Interviewer: The surface this minibinder covers on shikimate kinase from Gudongella consists mainly of a helix, a neighboring strand and the loop between them.

The target sequence is: MKNIVLIGMSGVGKSVKGRFLAKNMGWRFLDTDKMISDEMGMTIEEIFEKYGEPYFREKEKEILRAAMSGENTVISTGGGIILDPENVKLMKEQGIVFFLHGSIDSIASNIESSSIARPLLAGDGELRDRIERLYRSREALYYSSCHMAIHLDGMTRSEFSRKIKDSYRKLLTC

The starting binder is: MSESERYVRRVLRFLRRRYFSDSFELDEELREVLDAAARAIKNGSDDDLDRLRRALNRFLKSR

Computed backbone of the complex, before any changes:
Amino acid sequence: MKNIVLIGMSGVGKSVKGRFLAKNMGWRFLDTDKMISDEMGMTIEEIFEKYGEPYFREKEKEILRAAMSGENTVISTGGGIILDPENVKLMKEQGIVFFLHGSIDSIASNIESSSIARPLLAGDGELRDRIERLYRSREALYYSSCHMAIHLDGMTRSEFSRKIKDSYRKLLTC
Amino acid sequence: MSESERYVRRVLRFLRRRYFSDSFELDEELREVLDAAARAIKNGSDDDLDRLRRALNRFLKSR
Repeated sequence: MKNIVLIGMSGVGKSVKGRFLAKNMGWRFLDTDKMISDEMGMTIEEIFEKYGEPYFREKEKEILRAAMSGENTVISTGGGIILDPENVKLMKEQGIVFFLHGSIDSIASNIESSSIARPLLAGDGELRDRIERLYRSREALYYSSCHMAIHLDGMTRSEFSRKIKDSYRKLLTC
Repeated sequence: MSESERYVRRVLRFLRRRYFSDSFELDEELREVLDAAARAIKNGSDDDLDRLRRALNRFLKSR
């Protein structure tokens, strides 16, 4: 069956919710950022520091091709996956793409409780404002790149999984 | 901010108020608006703004 692809801001819960969904479906779960860092033996922050963002984006493109090559897989993607139109084309050709959206406050809370540094959110000023600015710069791309947008506020993991499965079945028949 | 940035922000604010508060499936007309908006943010050319205006008109007629 066609893959399920999750796009959206870092910190929105793609990996946690995607892993739960994959388990419920009996599918594989892949996280493109984890695949990159495992392959390189480095954190995403270290890759940005040593090699820069353009290098990371080429690695991201390569990893996405590998992740999308199979079937019956839930794929959680990095927040910037949609910046390259070739990535969007591949995801739509070989998967059904869901944009996961949550409140800026919940995204900020998740990031603050995480030990994972996020290079594109580094800087002075309040984290919430930096997250909002990054989101607004990508908002149109997220929506234009997906088959369906999912509003996460107030949704449990079980409700999320049911919503995705019902929507996926409908989108396959279209 | 530039005139093109102001126009794109107005379009996105309009869509946010009407469509982005819930889960929804993207249809072709809305996708065309959002794709044109994304290109206008990146490039800011008069051609990109014209594409956005035309896409928005088609979208509004489709509702």

How do the two meet?

Designer: The binder's first helix brings Arg16 to the target's Glu139, and its second sets Leu34 and Ala38 against the same target helix. The loop between them follows the target from Cys146 to His151, making backbone hydrogen bonds. All structures and effects on binding here are computed, not measured, and reflect how a structure predictor judges the interface. Each design is compared with the parent, the best binder up to that point.

Interviewer: What happens with p.Phe20Tyr and p.Asp22Glu in the binder?

Designer: Predicted binding is greatly reduced. In the parent, Phe20 rests against the target's Glu139 and Tyr143, while Asp22 only grazes His151. The swaps add a hydroxyl and lengthen an acid, but the design has no reliable placement on the target, so its new contacts are unknown and neither swap can be singled out.

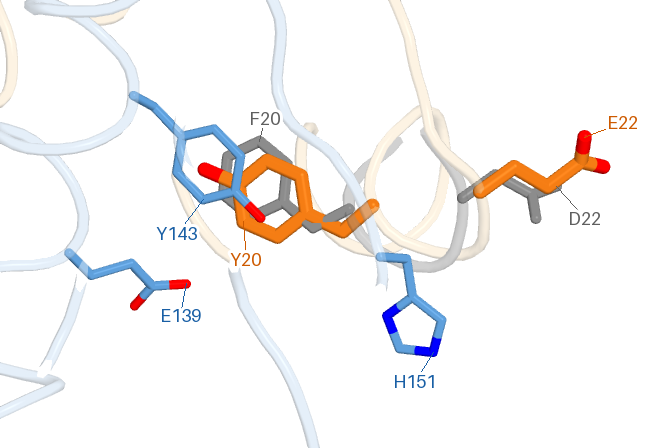
The swaps p.Phe20Tyr and p.Asp22Glu near Glu139, Tyr143 and His151, with old side chains gray, new ones orange and target residues blue. In every panel, a dashed line is a polar contact in that particular model; the description keeps to bonds found in a majority of the models.

Interviewer: How about p.Ser23Val with p.Glu25Ile?

Designer: They are expected to reduce affinity sharply. Ser23 touches the target's Ile150 and hydrogen-bonds to the His151 backbone, and Glu25 lies against Leu171. No trustworthy pose emerges. Valine lacks serine's hydroxyl, which may matter, though both positions lose their polarity at once.

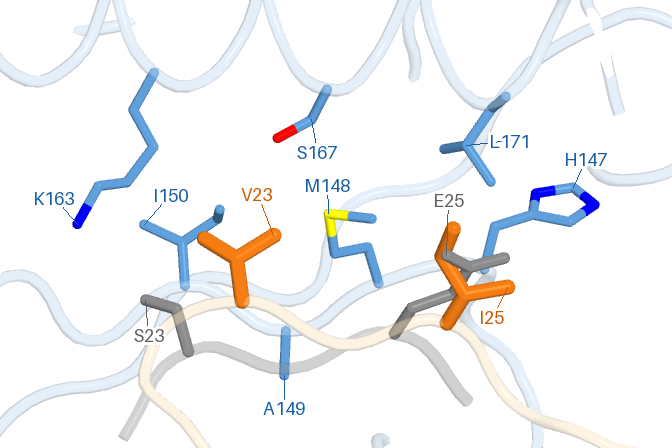
The swaps p.Ser23Val and p.Glu25Ile beside the target's Ile150 and Leu171.

Interviewer: And p.Leu26Asn with p.Ala38Glu?

Designer: That design is computed to be highly unfavorable, with its position unresolved. Leu26 ordinarily covers the target's Cys146, and Ala38 nestles against Ala140 and Leu141. Both contacts are largely nonpolar, so an amide or an acid could be costly to bury there.

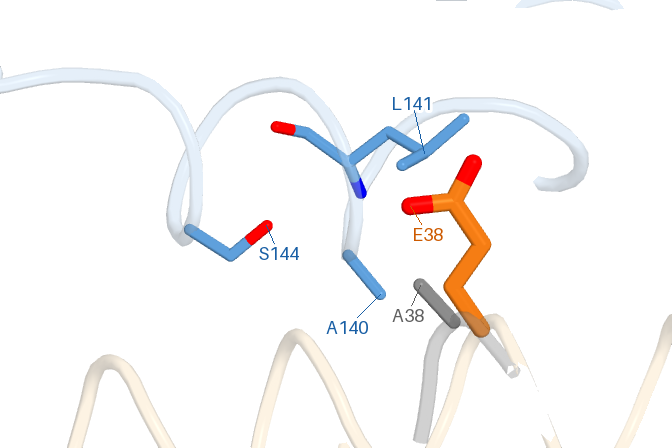
The swap p.Ala38Glu, overlaid on the parent's pose, near the target's Ala140, Leu141 and Ser144.

Interviewer: What do p.Leu12Lys and p.Ser23Asp do?

Designer: They are predicted to destabilize the complex severely, leaving no dependable pose. Leu12 merely brushes the target's Ala140, while Ser23 bonds to its strand. Aspartate normally cannot donate a hydrogen bond as serine can, but the new charge at position 12 could also contribute.

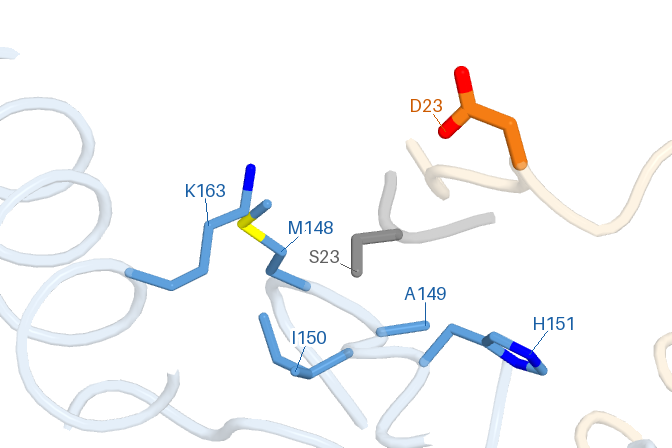
The swap p.Ser23Asp, overlaid on the parent's pose, near the target's Ile150, His151 and Lys163.

Interviewer: Suppose those positions take p.Leu12Arg and p.Ser23Trp.

Designer: Predicted binding again falls steeply, and the binder cannot be placed with confidence. Arginine brings charge near the target's Ala140, and tryptophan puts a double ring where a small serine meets Ile150. Crowding is a plausible explanation.

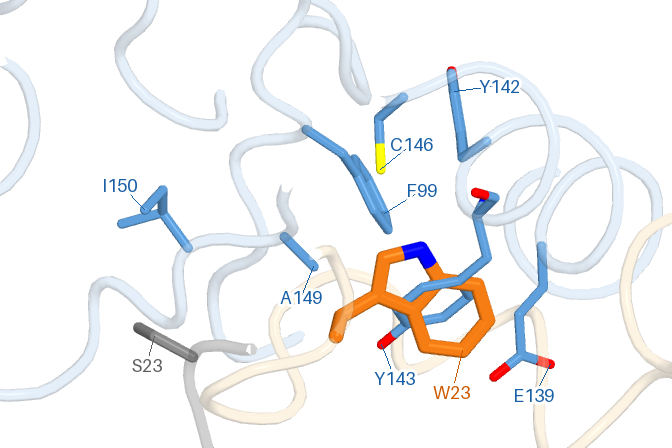
The swap p.Ser23Trp, overlaid on the parent's pose, with the target's Tyr143, Ala149 and Ile150.

Interviewer: What about p.Arg16Met alongside p.Ser23Asp?

Designer: A large loss of affinity is expected. Arg16 forms a salt bridge with the target's Glu139, despite also lying against the positively charged Arg136. Methionine keeps a long chain but cannot form that bridge. With no settled pose and Asp23 present too, the cause stays uncertain.

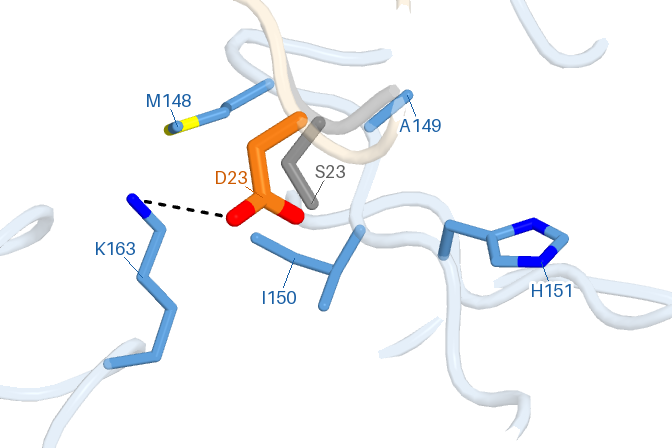
The swap p.Ser23Asp beside the target's Ile150, His151 and Lys163.

Interviewer: How does a design with p.Ser23Tyr and p.Phe24Leu fare?

Designer: It is computed to be strongly unfavorable. In the parent, Phe24 touches the target's Tyr143 and Ala149 and pairs its backbone with Ala149. Leucine could in principle keep that pairing, while tyrosine adds considerable bulk next door, but the modelled placement is too uncertain to show either.

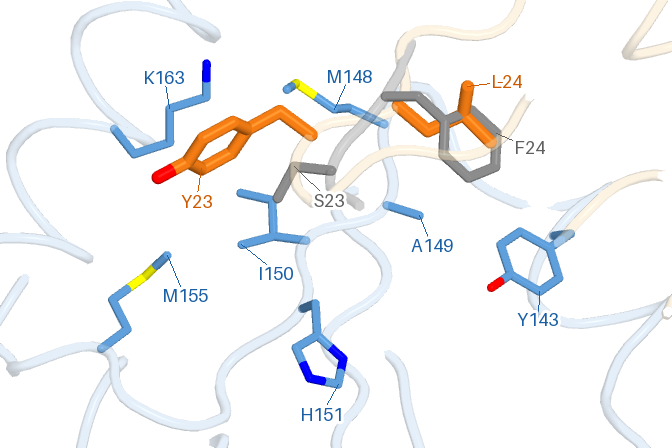
The swaps p.Ser23Tyr and p.Phe24Leu near the target's Tyr143, Ala149, Ile150 and His151.

Interviewer: And p.Arg16Asn with p.Glu25Leu?

Designer: These are predicted to destabilize the complex greatly, and no credible arrangement results. Asparagine is short and neutral, so it cannot replace the salt bridge to the target's Glu139. Leucine might seem a natural neighbor for Leu171, but any benefit is hidden in this pair.

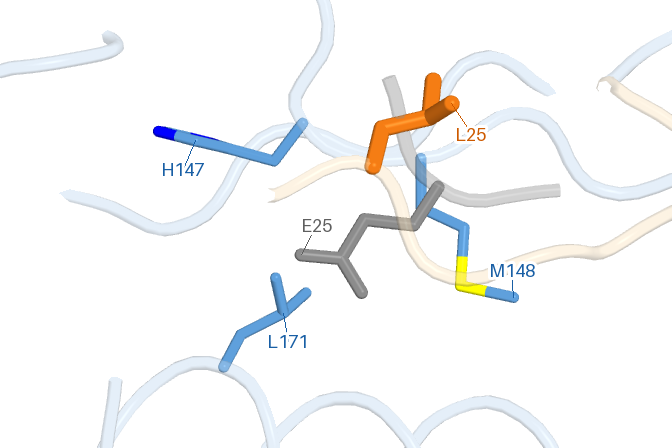
The swap p.Glu25Leu near the target's His147, Met148 and Leu171.

Interviewer: What comes of p.Phe20Arg and p.Phe24Val?

Designer: Predicted binding is much reduced. Both phenylalanines lean on the target's Tyr143, and replacing them with a charged chain and a small branched one probably strips away much of its nonpolar cover. That is an inference, since the design lacks a reliable pose.

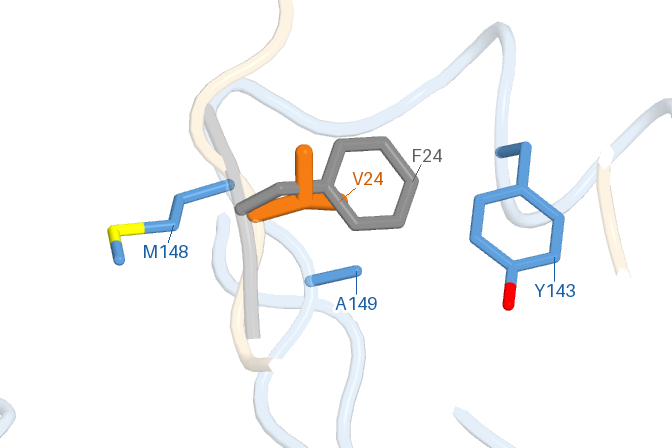
The swap p.Phe24Val beside the target's Tyr143, Met148 and Ala149.

Interviewer: What about p.Phe24Leu with p.Leu26Val?

Designer: This design is expected to enhance affinity greatly, and it becomes the parent. Leu24 keeps the contact with the target's Tyr143 and the backbone bond to Ala149. Val26 keeps its backbone bond to His147 and now leans on that residue instead of Cys146.

Elsewhere, the binder's Asp22 pairs its backbone with His151, Ser23 bonds to Lys163, and Leu12 meets Ala140. Contact is lost between Arg16 and Arg136, Phe20 and Glu139, and Ser23 and Ile150. The smaller side chains may let the loop settle better along the strand, though neither earns the credit alone. Leu24's presence here also suggests that Tyr23 is the trouble in their shared design.

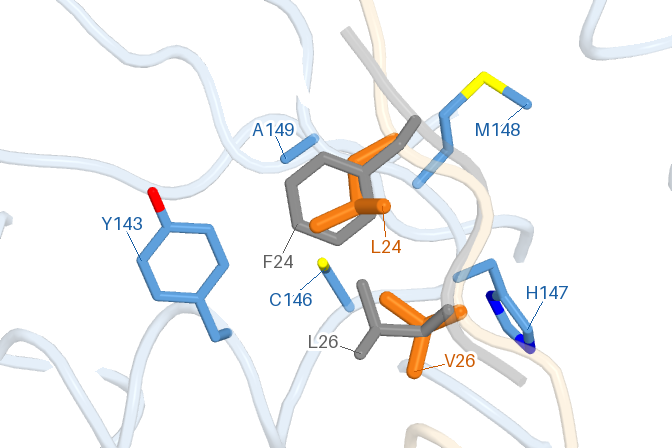
The swaps p.Leu26Val and p.Phe24Leu against the target's Tyr143, Cys146, His147 and Ala149.

Interviewer: On that parent, what do p.Glu25Asp and p.Leu34Met do?

Designer: Predicted binding is improved, and both are carried forward. Met34 retains leucine's contacts with the target's Tyr143 and Ser144 and also reaches Ala140. Asp25 gives up glutamate's hold on Met148 and Leu171 and its salt bridge to Lys170 in this parent, only skimming His147 and Met148.

Val26 gains Tyr143 and Cys146, and Ser23 trades Lys163 for the His151 backbone, while the new Leu12 and Asp22 contacts fade. Flexible methionine fitting the helix surface is a tempting explanation, but it is not isolated.

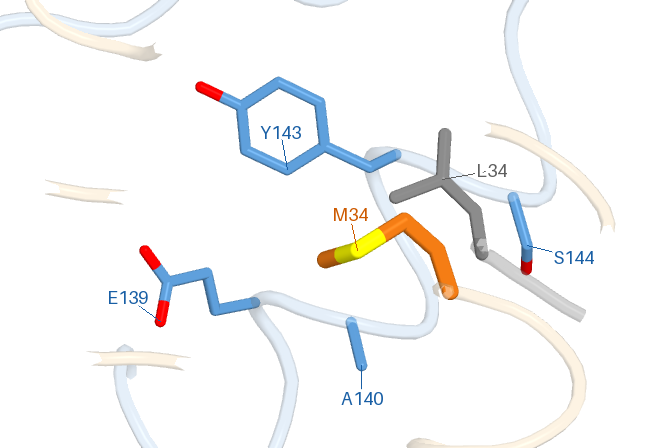
The swap p.Leu34Met near the target's Ala140, Tyr143 and Ser144.

Interviewer: What follows from p.Leu12Ile and p.Met34Gln?

Designer: They are computed to be very unfavorable, with no convincing pose. Leu12 is only marginally in contact, whereas Met34 spans the target's Ala140, Tyr143 and Ser144. Glutamine has similar reach but a polar tip, which may suit that patch poorly. Isoleucine could also weaken the binder's helix.

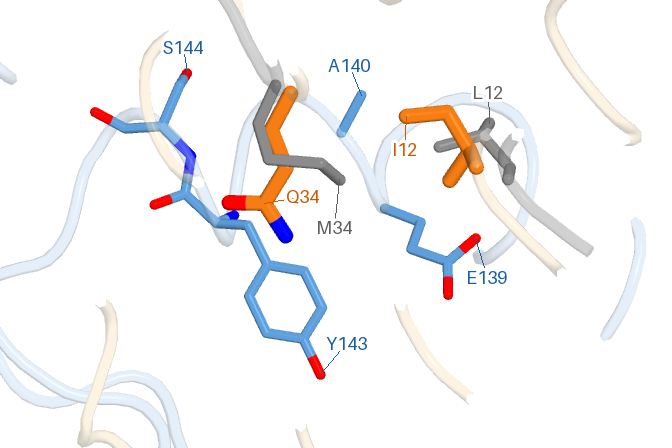
The swaps p.Met34Gln and p.Leu12Ile, overlaid on the parent's pose, near the target's Glu139, Ala140, Tyr143 and Ser144.

Interviewer: And p.Arg16Val with p.Ala38His?

Designer: Affinity is expected to drop considerably, and the placement becomes uncertain. Valine cannot bridge to the target's Glu139, and histidine puts a ring where a methyl group meets Ala140 and Leu141. Either could loosen the hold on that helix.

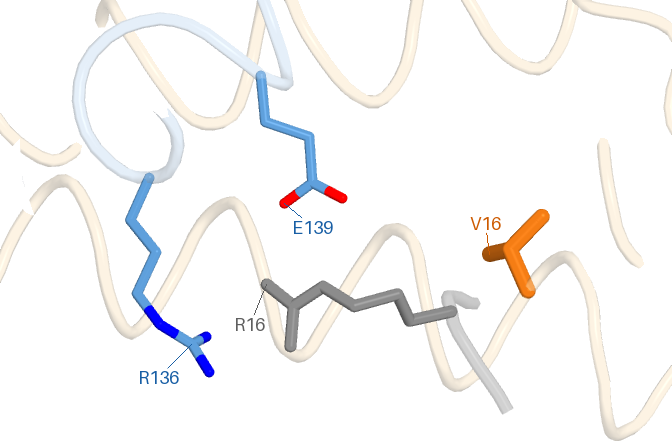
The swap p.Arg16Val, overlaid on the parent's pose, by the target's Arg136 and Glu139.

Interviewer: How about p.Leu12His and p.Phe20Arg?

Designer: The pair is predicted to destabilize the complex markedly. Phe20 covers the target's Tyr143, and Leu12 sits at the fringe of Glu139 and Ala140. Both become polar, perhaps at the expense of that cover or the binder's own fold, but no firm pose shows which.

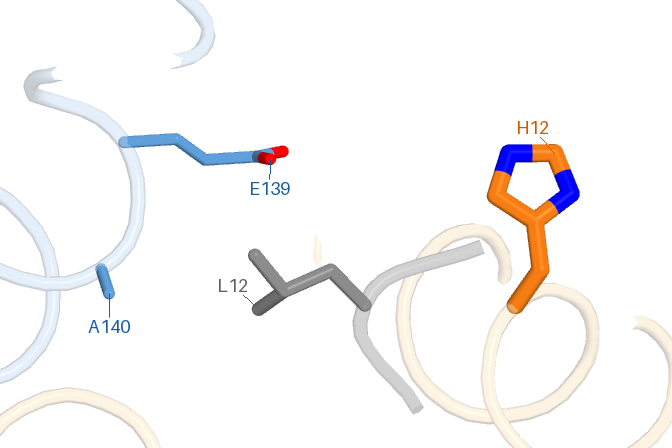
The swap p.Leu12His, overlaid on the parent's pose, near the target's Glu139 and Ala140.

Interviewer: What happens with p.Ser21Gly and p.Val26Ile?

Designer: Predicted binding is heavily reduced, without a secure placement. Ser21 hardly reaches the target's His151, while Val26 fits among Tyr143, Cys146 and His147. Isoleucine's extra carbon might crowd that spot, or glycine might make the loop too flexible.

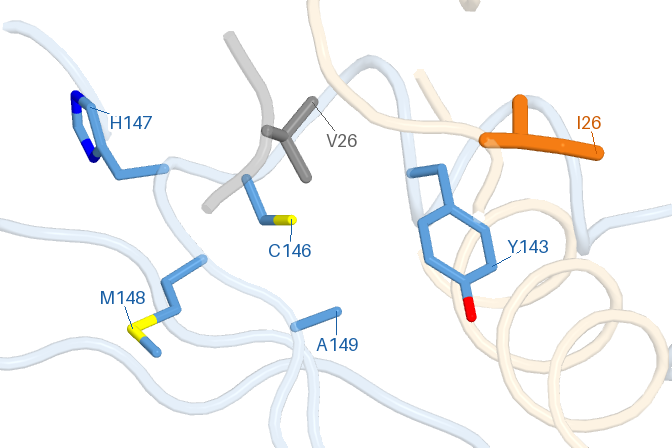
The swap p.Val26Ile, overlaid on the parent's pose, among the target's Tyr143, Cys146 and His147.

Interviewer: And p.Phe20Leu with p.Met34Gly?

Designer: That is computed to be deeply unfavorable, and the pose is unresolved. Both parent residues touch the target's Tyr143. Leucine stays hydrophobic, but glycine removes the whole side chain spanning Ala140 to Ser144 and tends to weaken helices, making it the likelier cause.

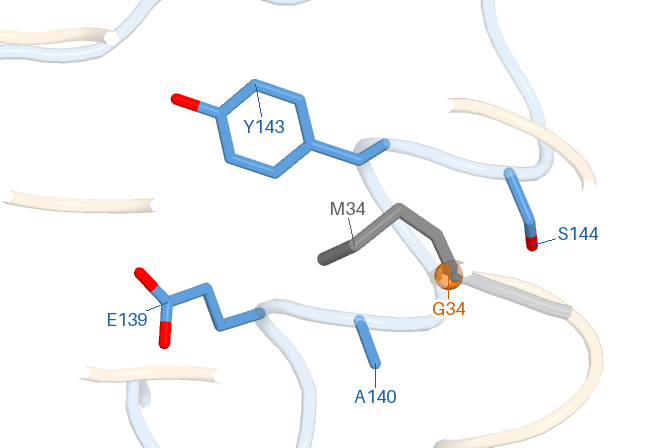
The swap p.Met34Gly, overlaid on the parent's pose, opposite the target's Ala140, Tyr143 and Ser144.

Interviewer: What do p.Ser21Asn and p.Asp25Glu give?

Designer: They are expected to enhance affinity, and this design becomes the parent. Asn21, like serine, only grazes the target's His151. The restored Glu25 reaches Leu171, which the shorter aspartate misses, and Arg16 now lies against Glu139 as well as forming the salt bridge. Length at position 25 may help, though Asn21 could also shape the loop.

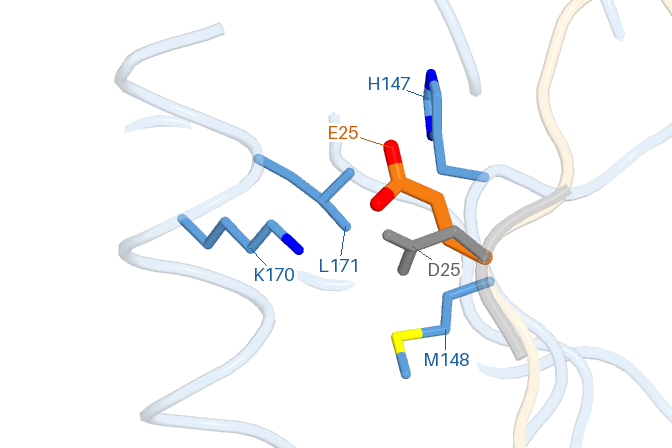
The swap p.Asp25Glu near the target's His147, Met148, Lys170 and Leu171.

Interviewer: What about p.Arg16Asp with p.Ser23Arg?

Designer: A major destabilization of the complex is predicted, with no dependable pose. Aspartate might complement the target's Arg136, but it replaces the bridge to Glu139 with likely repulsion. Arginine at 23 also puts a long, charged chain where serine fits against Ile150 and His151.

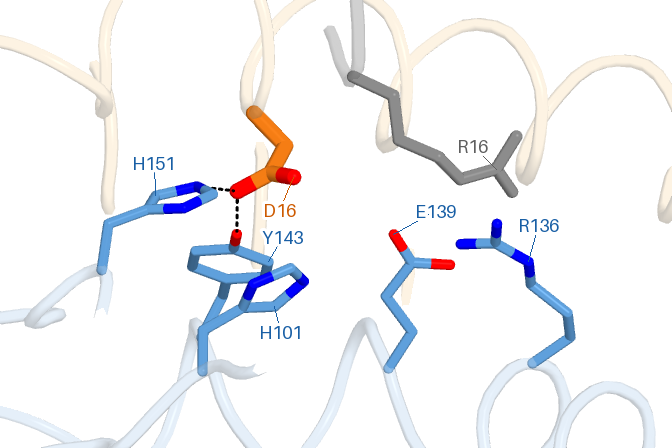
The swap p.Arg16Asp near the target's Arg136 and Glu139.

Interviewer: And p.Phe20Ile with p.Glu25Lys?

Designer: Predicted binding is essentially unchanged, so the parent stays. Ile20 still touches the target's Tyr143 and Lys25 still reaches Leu171, although Val26 loses Cys146. Unless the swaps offset each other, this suggests that position 20 needs no aromatic ring and position 25 no particular charge.

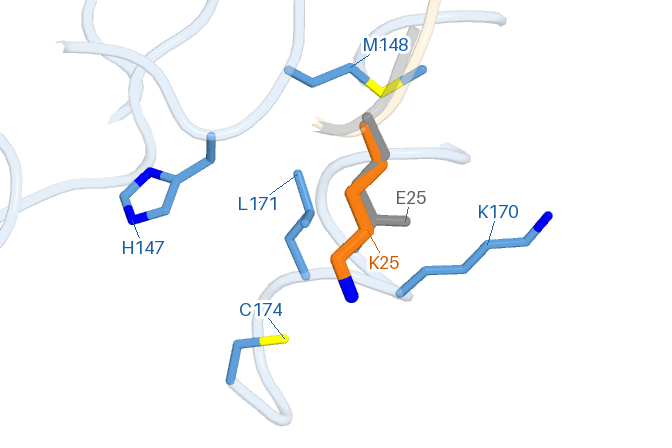
The swap p.Glu25Lys near the target's Met148, Lys170 and Leu171.

Interviewer: Which design comes out best overall?

Designer: The one carrying p.Ser21Asn, p.Phe24Leu, p.Leu26Val and p.Leu34Met. Its predicted binding is far better than the starting binder's, and its interface is modelled with confidence.

Its sequence is: MSESERYVRRVLRFLRRRYFNDSLEVDEELREVMDAAARAIKNGSDDDLDRLRRALNRFLKSR

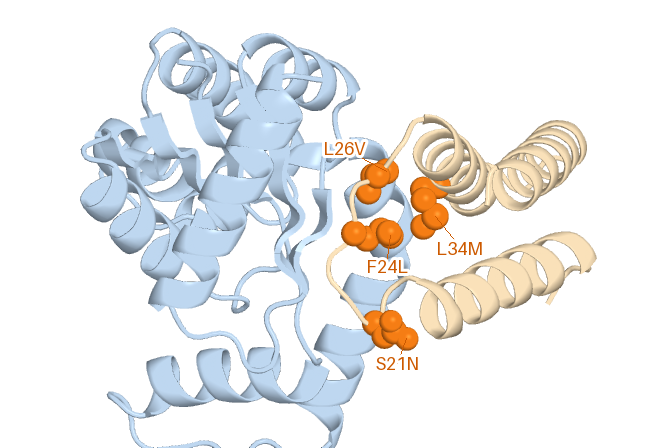
The whole final complex, with the target pale blue, the binder pale orange and side chains that differ from the start as orange spheres.

Interviewer: So what does this target want from a binder?

Designer: The predictions favor a loop whose backbone pairs with the target's His147 and Ala149, using compact hydrophobic residues: leucine at binder position 24 and valine at 26. They favor nonpolar cover around Tyr143, from Val26, Met34 and phenylalanine or isoleucine at 20. They also favor keeping Arg16 for Glu139, a small Ser23 for the His151 backbone, and Ala38 against Ala140 and Leu141. Position 25 appears to suit a long chain with a charged tip that reaches Leu171.

They argue against removing the positive charge at 16, enlarging 23 or 38, putting polar groups at 26 or 34, or placing glycine at 34. Every design replacing Leu12 also fares poorly, which its slight contact does not explain. Because the swaps all come in pairs, these preferences are inferences from the predicted patterns.